User: The target is small nuclear ribonucleoprotein G from Ascomycota: MAPAQPELKKYLDKRLFVQLNGSRQVVGVLRGYDVFLNIVLDEAFEEKDGGQKVPLGMVAIRGNSVVMLEALERIGGDDRR

The starting nanobody is: QVQLVESGGGLVQAGGSLRLSCAASGSIDDIYKWGWYRQAPGKQRELVAAIFLSGRIRYADSVKGRFTLSRDNAKNTVYLQMNSLKPEDTAVYYCNVDSDGDYWGQGTQVTVSS

Here is the predicted structure of the unmutated complex.
Amino acid sequence: MAPAQPELKKYLDKRLFVQLNGSRQVVGVLRGYDVFLNIVLDEAFEEKDGGQKVPLGMVAIRGNSVVMLEALERIGGDDRR
Amino acid sequence: QVQLVESGGGLVQAGGSLRLSCAASGSIDDIYKWGWYRQAPGKQRELVAAIFLSGRIRYADSVKGRFTLSRDNAKNTVYLQMNSLKPEDTAVYYCNVDSDGDYWGQGTQVTVSS
């Protein structure tokens, strides 16, 4: 189940956890996105079930593969002065 | 350098409960994920439960409804409350912190007898 069109602008340059279809999980820094949730992550890795991390570098992820996005850093405006 | 101290493992009869603790010491900033993995003899290590920076908690399907993960930020400690234990929960349980590095505890044995 993909999230409703979230406002991704505030996540730019923030580390995200991304749940994909097929029980795959990717962590990386958001560098770009479009209105269809196609996203570009940098410094990315895939997290395997046993905790092993497989480096991916910079990757593009199709929006239709995204089940959930979660920020792993504080989002600007809430805690920054 | 992060050090993890696990406690609370032991021998318990099926249907019983145990509470695991993992206290972290050293410099701990920007923890992305903190939780527990387990490994039974001859099996791959698997995620049991983890809490993310957002406060979201993920559980393995095999433990949902029986295990509860919680975090005490003041004590830099996570707890795994394990209820309704089954023999198949027998494993070494490892605490894991994912932050500026990937840190693992020494493991604590949980044995559930029938």
């Amino acid at each position: 189940m993909a999230p409703a069109q979230p406002e991704l602008k505030k996540y730019l340059d923030k580390r995200l956890f991304v749940q994909l279809n097929g029980s795959r999980q990717v962590v990386g820094v958001l560098r770009g996105y479009d209105v269809f949730l196609n996203i570009v992550l940098d410094e990315a890795f895939e997290e395997k079930d046993g905790g092993q991390k497989v480096p991916l570098g910079m990757v593009a992820i199709r929006g239709n593969s995204v089940v959930m996005l979660e920020a792993l850093e504080r989002i600007g405006g809430d805690d920054r002065r | 350098q992060v050090q993890l101290v696990e406690s609370g493992g032991g021998l318990v009869q099926a249907g019983g409960s145990l509470r695991l603790s993992c206290a972290a010491s050293g410099s701990i900033d920007d923890i992305y994920k903190w939780g527990w993995y387990r490994q039974a003899p001859g099996k791959q290590r698997e995620l049991v439960a983890a809490i993310f920076l957002s406060g979201r908690i993920r559980y393995a399907d095999s433990v949902k409804g029986r295990f509860t993960l919680s975090r005490d930020n003041a004590k830099n400690t996570v707890y795994l409350q394990m209820n309704s234990l089954k023999p198949e929960d027998t494993a070494v349980y490892y605490c894991n912190v994912d932050s500026d590095g990937d840190y693992w505890g020494q493991g604590t044995q949980v044995t559930v007898s029938s």

How does it sit on the target?

Reply: It has no reliable placement. All structures and binding changes here come from prediction, not measurement. Residues are numbered sequentially along each chain, without antibody numbering.

User: Round one substitutes the nanobody's Ser54→Glu, in CDR2. What happens?

Reply: It is predicted to destabilize the complex. Neither version docks convincingly, so contacts cannot say why. Ser54 stays.

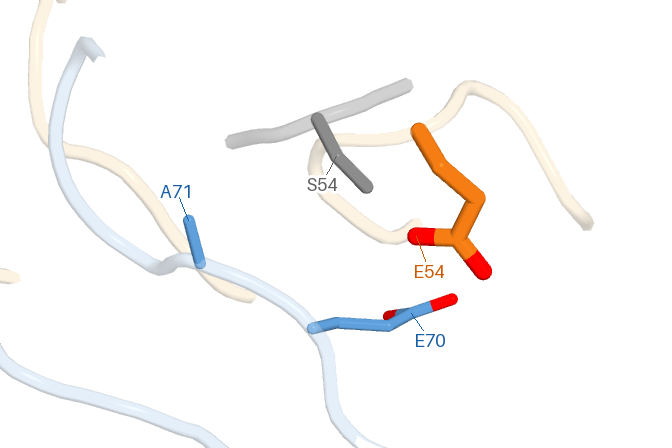
Ser54→Glu with target Glu70 and Ala71, showing the old side chain in gray, the new in orange and target residues in blue. Here and below, any dashes link polar atoms that lie close in one sampled model; a bond that most other predictions lack is treated as absent in the text.

User: And Leu53→Asn, next door?

Reply: Predicted stability is essentially unchanged. The placement remains uncertain with either the hydrophobic or the polar side chain, and Leu53 is kept.

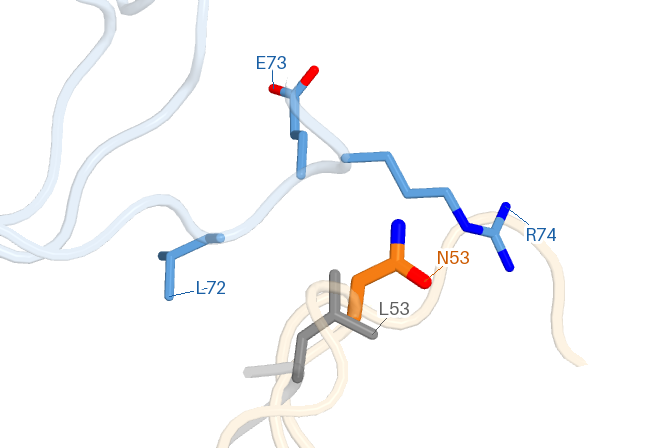
Leu53→Asn with target Leu72, Glu73 and Arg74.

User: What if Leu53→Asn comes with Phe52→Trp in CDR2 and Asp98→Glu in CDR3?

Reply: Together they are predicted to leave stability about the same. A larger ring and a longer acid bring no dependable pose, so the starting sequence remains the working design.

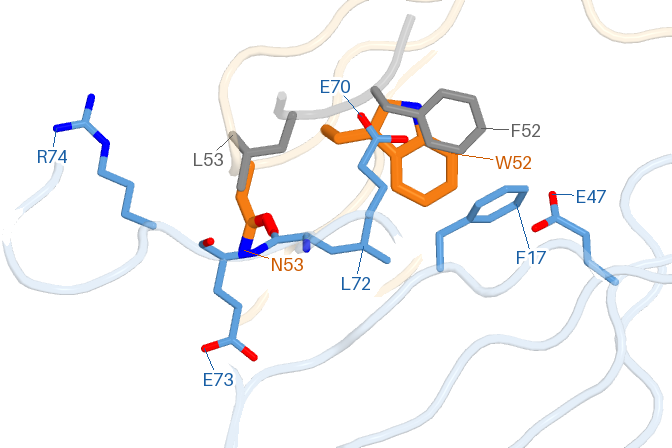
Leu53→Asn and Phe52→Trp with target Phe17, Glu47, Glu70, Leu72, Glu73 and Arg74.

User: How about Asp102→Ser in CDR3?

Reply: This substitution is predicted to stabilize the complex and enters the working design. A credible pose emerges, though Ser102 has no consistent hold on the target. Removing a negative charge may help indirectly.

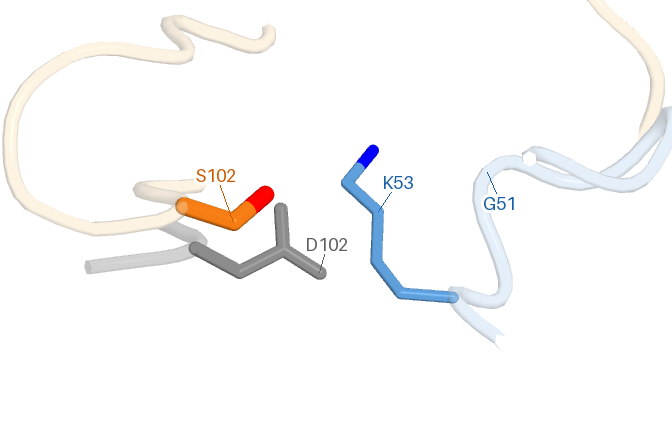
Asp102→Ser with target Gly51 and Lys53.

User: And Asp100→Arg in the same loop?

Reply: The charge reversal is predicted to stabilize the complex further, and it is carried forward. Neither residue keeps a steady contact with the target, so any effect of charge or loop shape is conjecture.

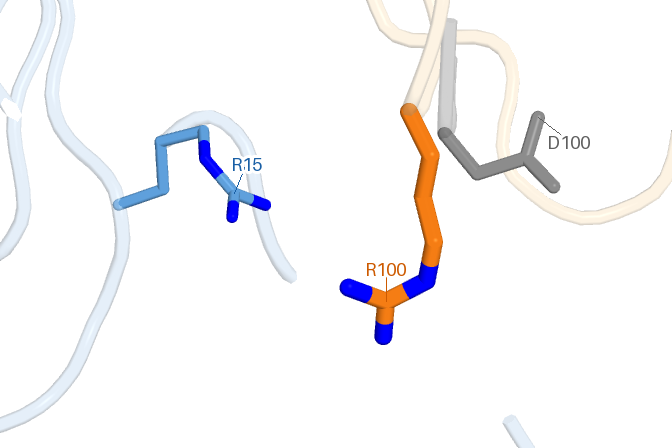
Asp100→Arg with target Arg15.

User: What does Arg56→Ser do in CDR2?

Reply: It is predicted to destabilize the complex. Arg56 forms a salt bridge with target Glu70, whereas the short, neutral serine finds no lasting partner. The nanobody's Phe52 also loses its packing against target Phe17 and Glu70, suggesting that the bridge steadies this loop. Arg56 stays.

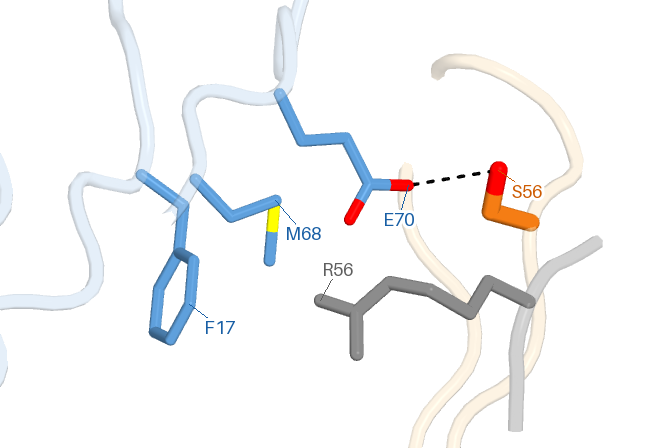
Arg56→Ser with target Phe17, Met68 and Glu70.

User: This round combines Tyr32→Lys in CDR1 with Ser54→Ala and Arg58→Phe in CDR2. What follows?

Reply: The trio is predicted to destabilize the complex and is dropped. The nanobody docks differently. Tyr32 rests against target Leu72; Lys32 touches Leu72 and Phe17 and pairs with Glu47. Ser54's hydrogen bond to target Glu70 gives way to a backbone one from Ala54. Arg58 only grazes target Phe17, Gln19 and Gln25, while Phe58 lies against Val67. The new contacts apparently do not compensate, but no single substitution can be blamed.

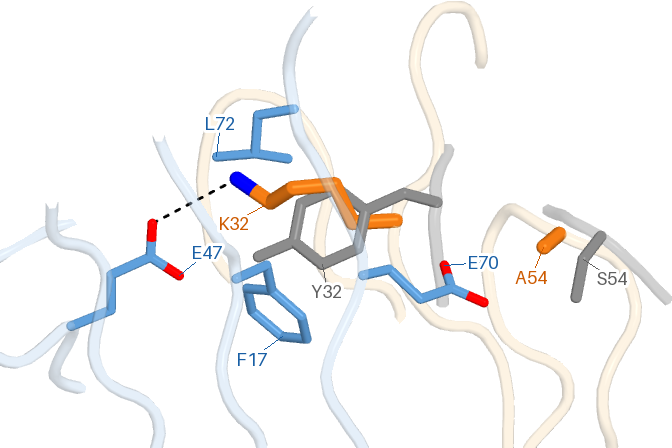
Tyr32→Lys and Ser54→Ala with target Phe17, Glu47, Glu70 and Leu72, the old binder overlaid on the new pose.

User: What about Tyr32→Asp alone?

Reply: It is predicted to destabilize the complex severely, and the pose becomes unreliable. A small, charged aspartate probably cannot replace a broad ring against the target's hydrophobic Leu72. Tyr32 stays.

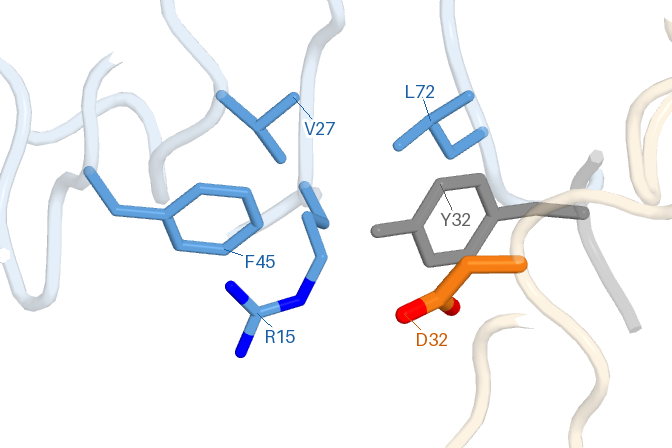
Tyr32→Asp with target Arg15, Val27, Phe45 and Leu72.

User: And Asp29→Ser, also in CDR1?

Reply: Little change in stability is predicted. Neither residue engages the target consistently. The nanobody's Ser54 gains packing against target Glu70, without evident benefit, and Asp29 is retained.

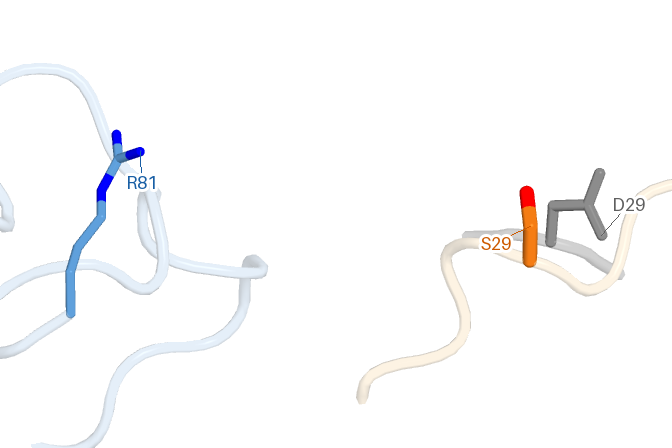
Asp29→Ser with target Arg81.

User: How does Lys33→Asn fare in that loop?

Reply: It is predicted to destabilize the complex greatly. Lys33 makes a salt bridge with target Glu47; with the shorter, uncharged asparagine, no trustworthy pose remains. That charge pair looks like an anchor, and Lys33 stays.

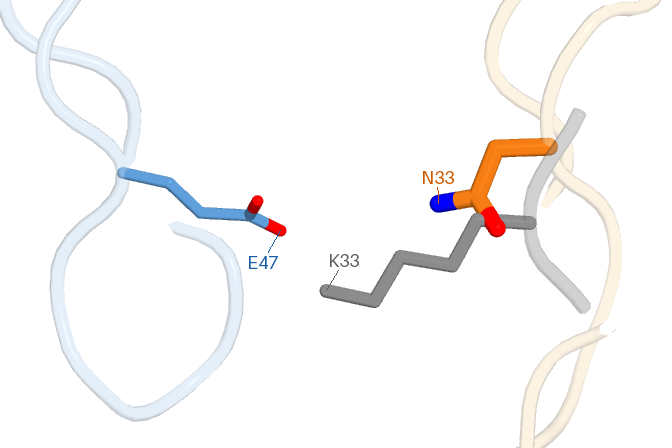
Lys33→Asn with target Glu47.

User: Suppose Ile28→Thr in CDR1 joins Asp29→Ser and Arg56→Glu?

Reply: The set is predicted to destabilize the complex and is discarded, with the placement again uncertain. Ile28 and Asp29 have no stable contacts to lose. Replacing Arg56 with an acid that could repel target Glu70 is the likeliest cause, though it is not isolated here.

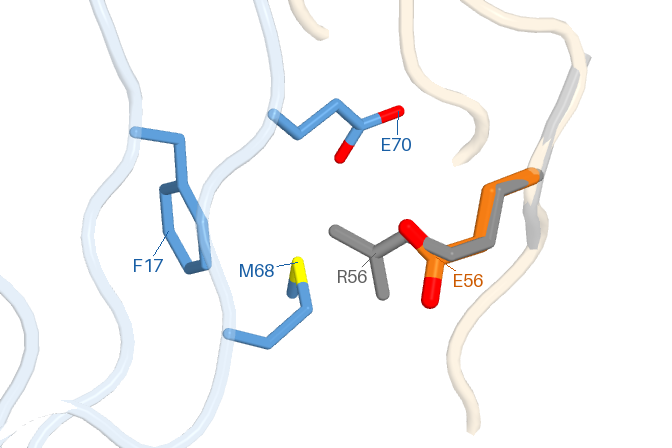
Arg56→Glu with target Phe17, Met68 and Glu70, the variant overlaid on the earlier design's pose.

User: What about a hydrophobic substitution, Tyr32→Val?

Reply: Valine is predicted to destabilize the complex sharply, leaving no convincing pose. Hydrophobicity alone seems insufficient: covering target Leu72 probably takes tyrosine's reach and flat ring. The working design keeps Tyr32.

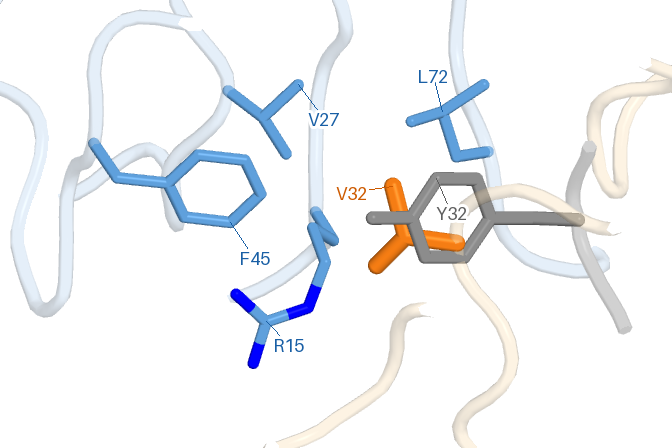
Tyr32→Val with target Arg15, Val27, Phe45 and Leu72.

User: And Arg100→Gly?

Reply: Glycine is predicted to destabilize the complex, so Arg100 stays. Neither holds the target directly, but framework Leu47 loses a backbone hydrogen bond with target Asp49, and Phe52 loses its packing on target Glu70. Lost charge or a floppier CDR3 might loosen the fit.

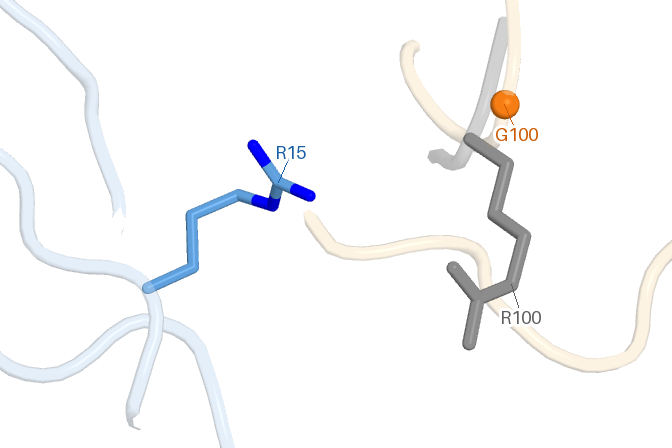
Arg100→Gly with target Arg15.

User: What do Lys33→Arg, Phe52→Ala and Leu53→Asp do together?

Reply: They are predicted to stabilize the complex, and all join the working design. The pose shifts. Arg33 preserves the bridge to target Glu47, despite nearing the positive Lys53. Where Phe52 packs against target Phe17 and Glu70, Ala52 meets Leu72. Leu53's packing on target Leu72 and Glu73 becomes, with Asp53, a backbone hydrogen bond to Leu72 and a salt bridge to Arg74.

Ser54 trades its hydrogen bond with target Glu70 for bonds to the backbone of Ala71 and Leu72. Tyr32 gains packing on target Arg15, while Leu47 loses its bond to target Asp49. Less bulk may let CDR2 lie along the target's backbone, but the credit belongs to the group.

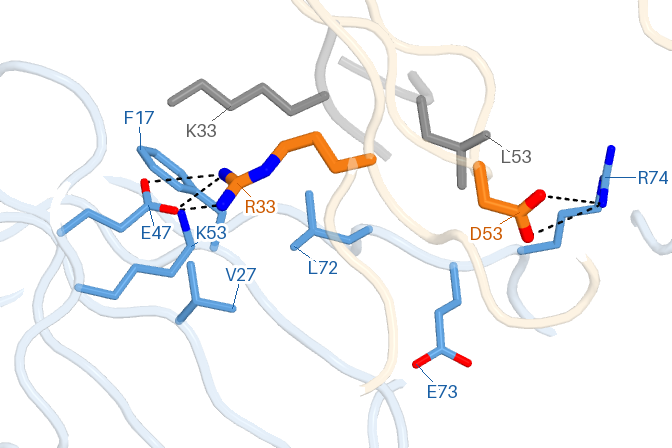
Lys33→Arg and Leu53→Asp with target Phe17, Val27, Glu47, Lys53, Leu72, Glu73 and Arg74.

User: How does Ser54→Asp do in this arrangement?

Reply: It is predicted to destabilize the complex heavily. Ser54 bonds to the backbone of target Ala71 and Leu72 and nestles against Leu72 and Glu73. Aspartate merely brushes that stretch, although Arg56 gains a bond to Ala71's backbone. As with glutamate earlier, an acid may sit poorly near the target's Glu70 and Glu73. Ser54 stays.

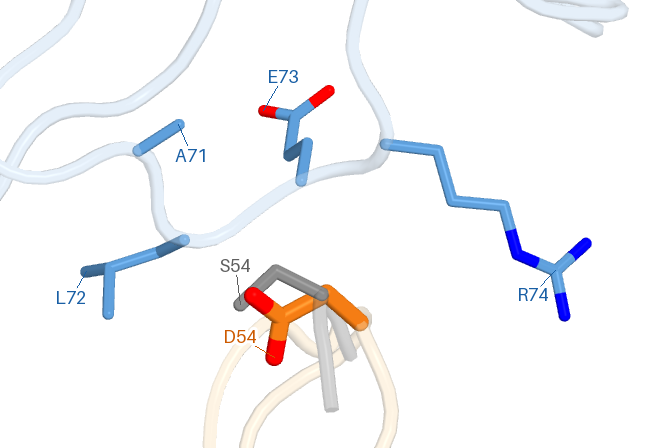
Ser54→Asp with target Ala71, Leu72, Glu73 and Arg74.

User: And Ile28→Thr with Arg56→Ser and Ser102→Asp?

Reply: This combination is predicted to stabilize the complex and is adopted. Thr28, like isoleucine, has no steady partner. Ser56 keeps the packing on target Glu70 and replaces the salt bridge with a hydrogen bond. Ser102 only skims target Lys53, whereas Asp102 packs against it and forms a salt bridge. Ser56 and Asp102 each fared worse than the alternative earlier, so the shifted pose may suit them better, though their separate contributions are unknown.

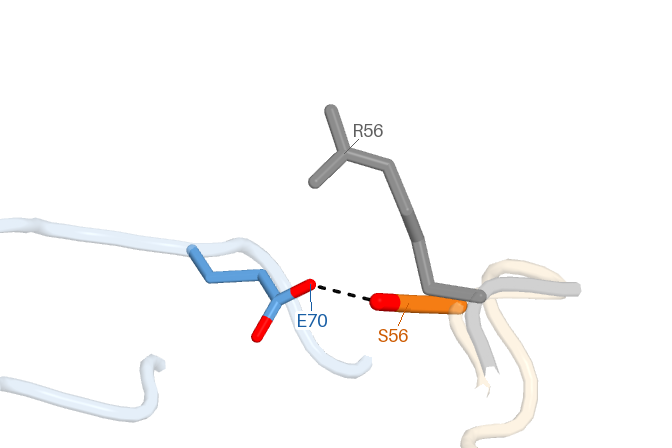
Arg56→Ser with target Glu70.

User: Which design is best overall?

Reply: This latest one, predicted to form a far more stable complex than the start, with moderate confidence in its interface: QVQLVESGGGLVQAGGSLRLSCAASGSTDDIYRWGWYRQAPGKQRELVAAIADSGSIRYADSVKGRFTLSRDNAKNTVYLQMNSLKPEDTAVYYCNVDSRGDYWGQGTQVTVSS

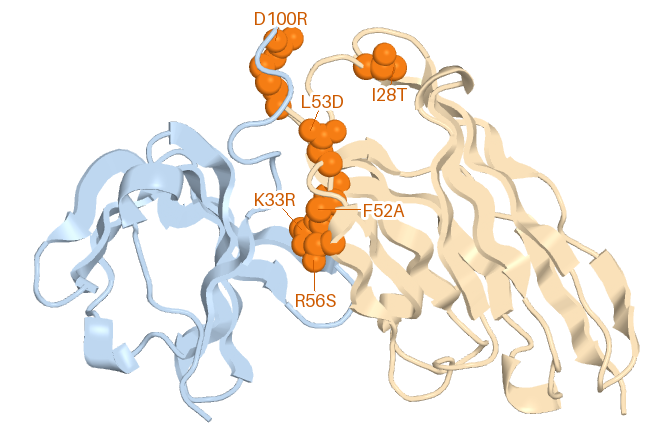
The final complex, with the target pale blue, the binder pale orange and side chains differing from the start as orange spheres.

User: What does this target want from a binder?

Reply: The predictions favor a large aromatic residue at binder position 32, against target Leu72 and Arg15, and a long positive side chain at 33 for target Glu47. In CDR2, they favor compact Ala52, Asp53 and Ser54 along target Ala71 to Glu73, relying largely on backbone hydrogen bonds. Target Glu70 takes a hydrogen bond from Ser56 and a salt bridge from Arg58, which also rests on target Phe17.

In the final pose, the acids Asp98 and Asp102 pair with target Lys53, while Arg100 seems to help indirectly. Framework Tyr37, Arg45 and Trp104 hold the target's Gly50 and Gly51, though no round varies them.

The predictions argue against small residues at 32, losing the charge at 33, acids at 54 and probably 56, and glycine at 100. Preferences at 56 and 102 appear to depend on the pose.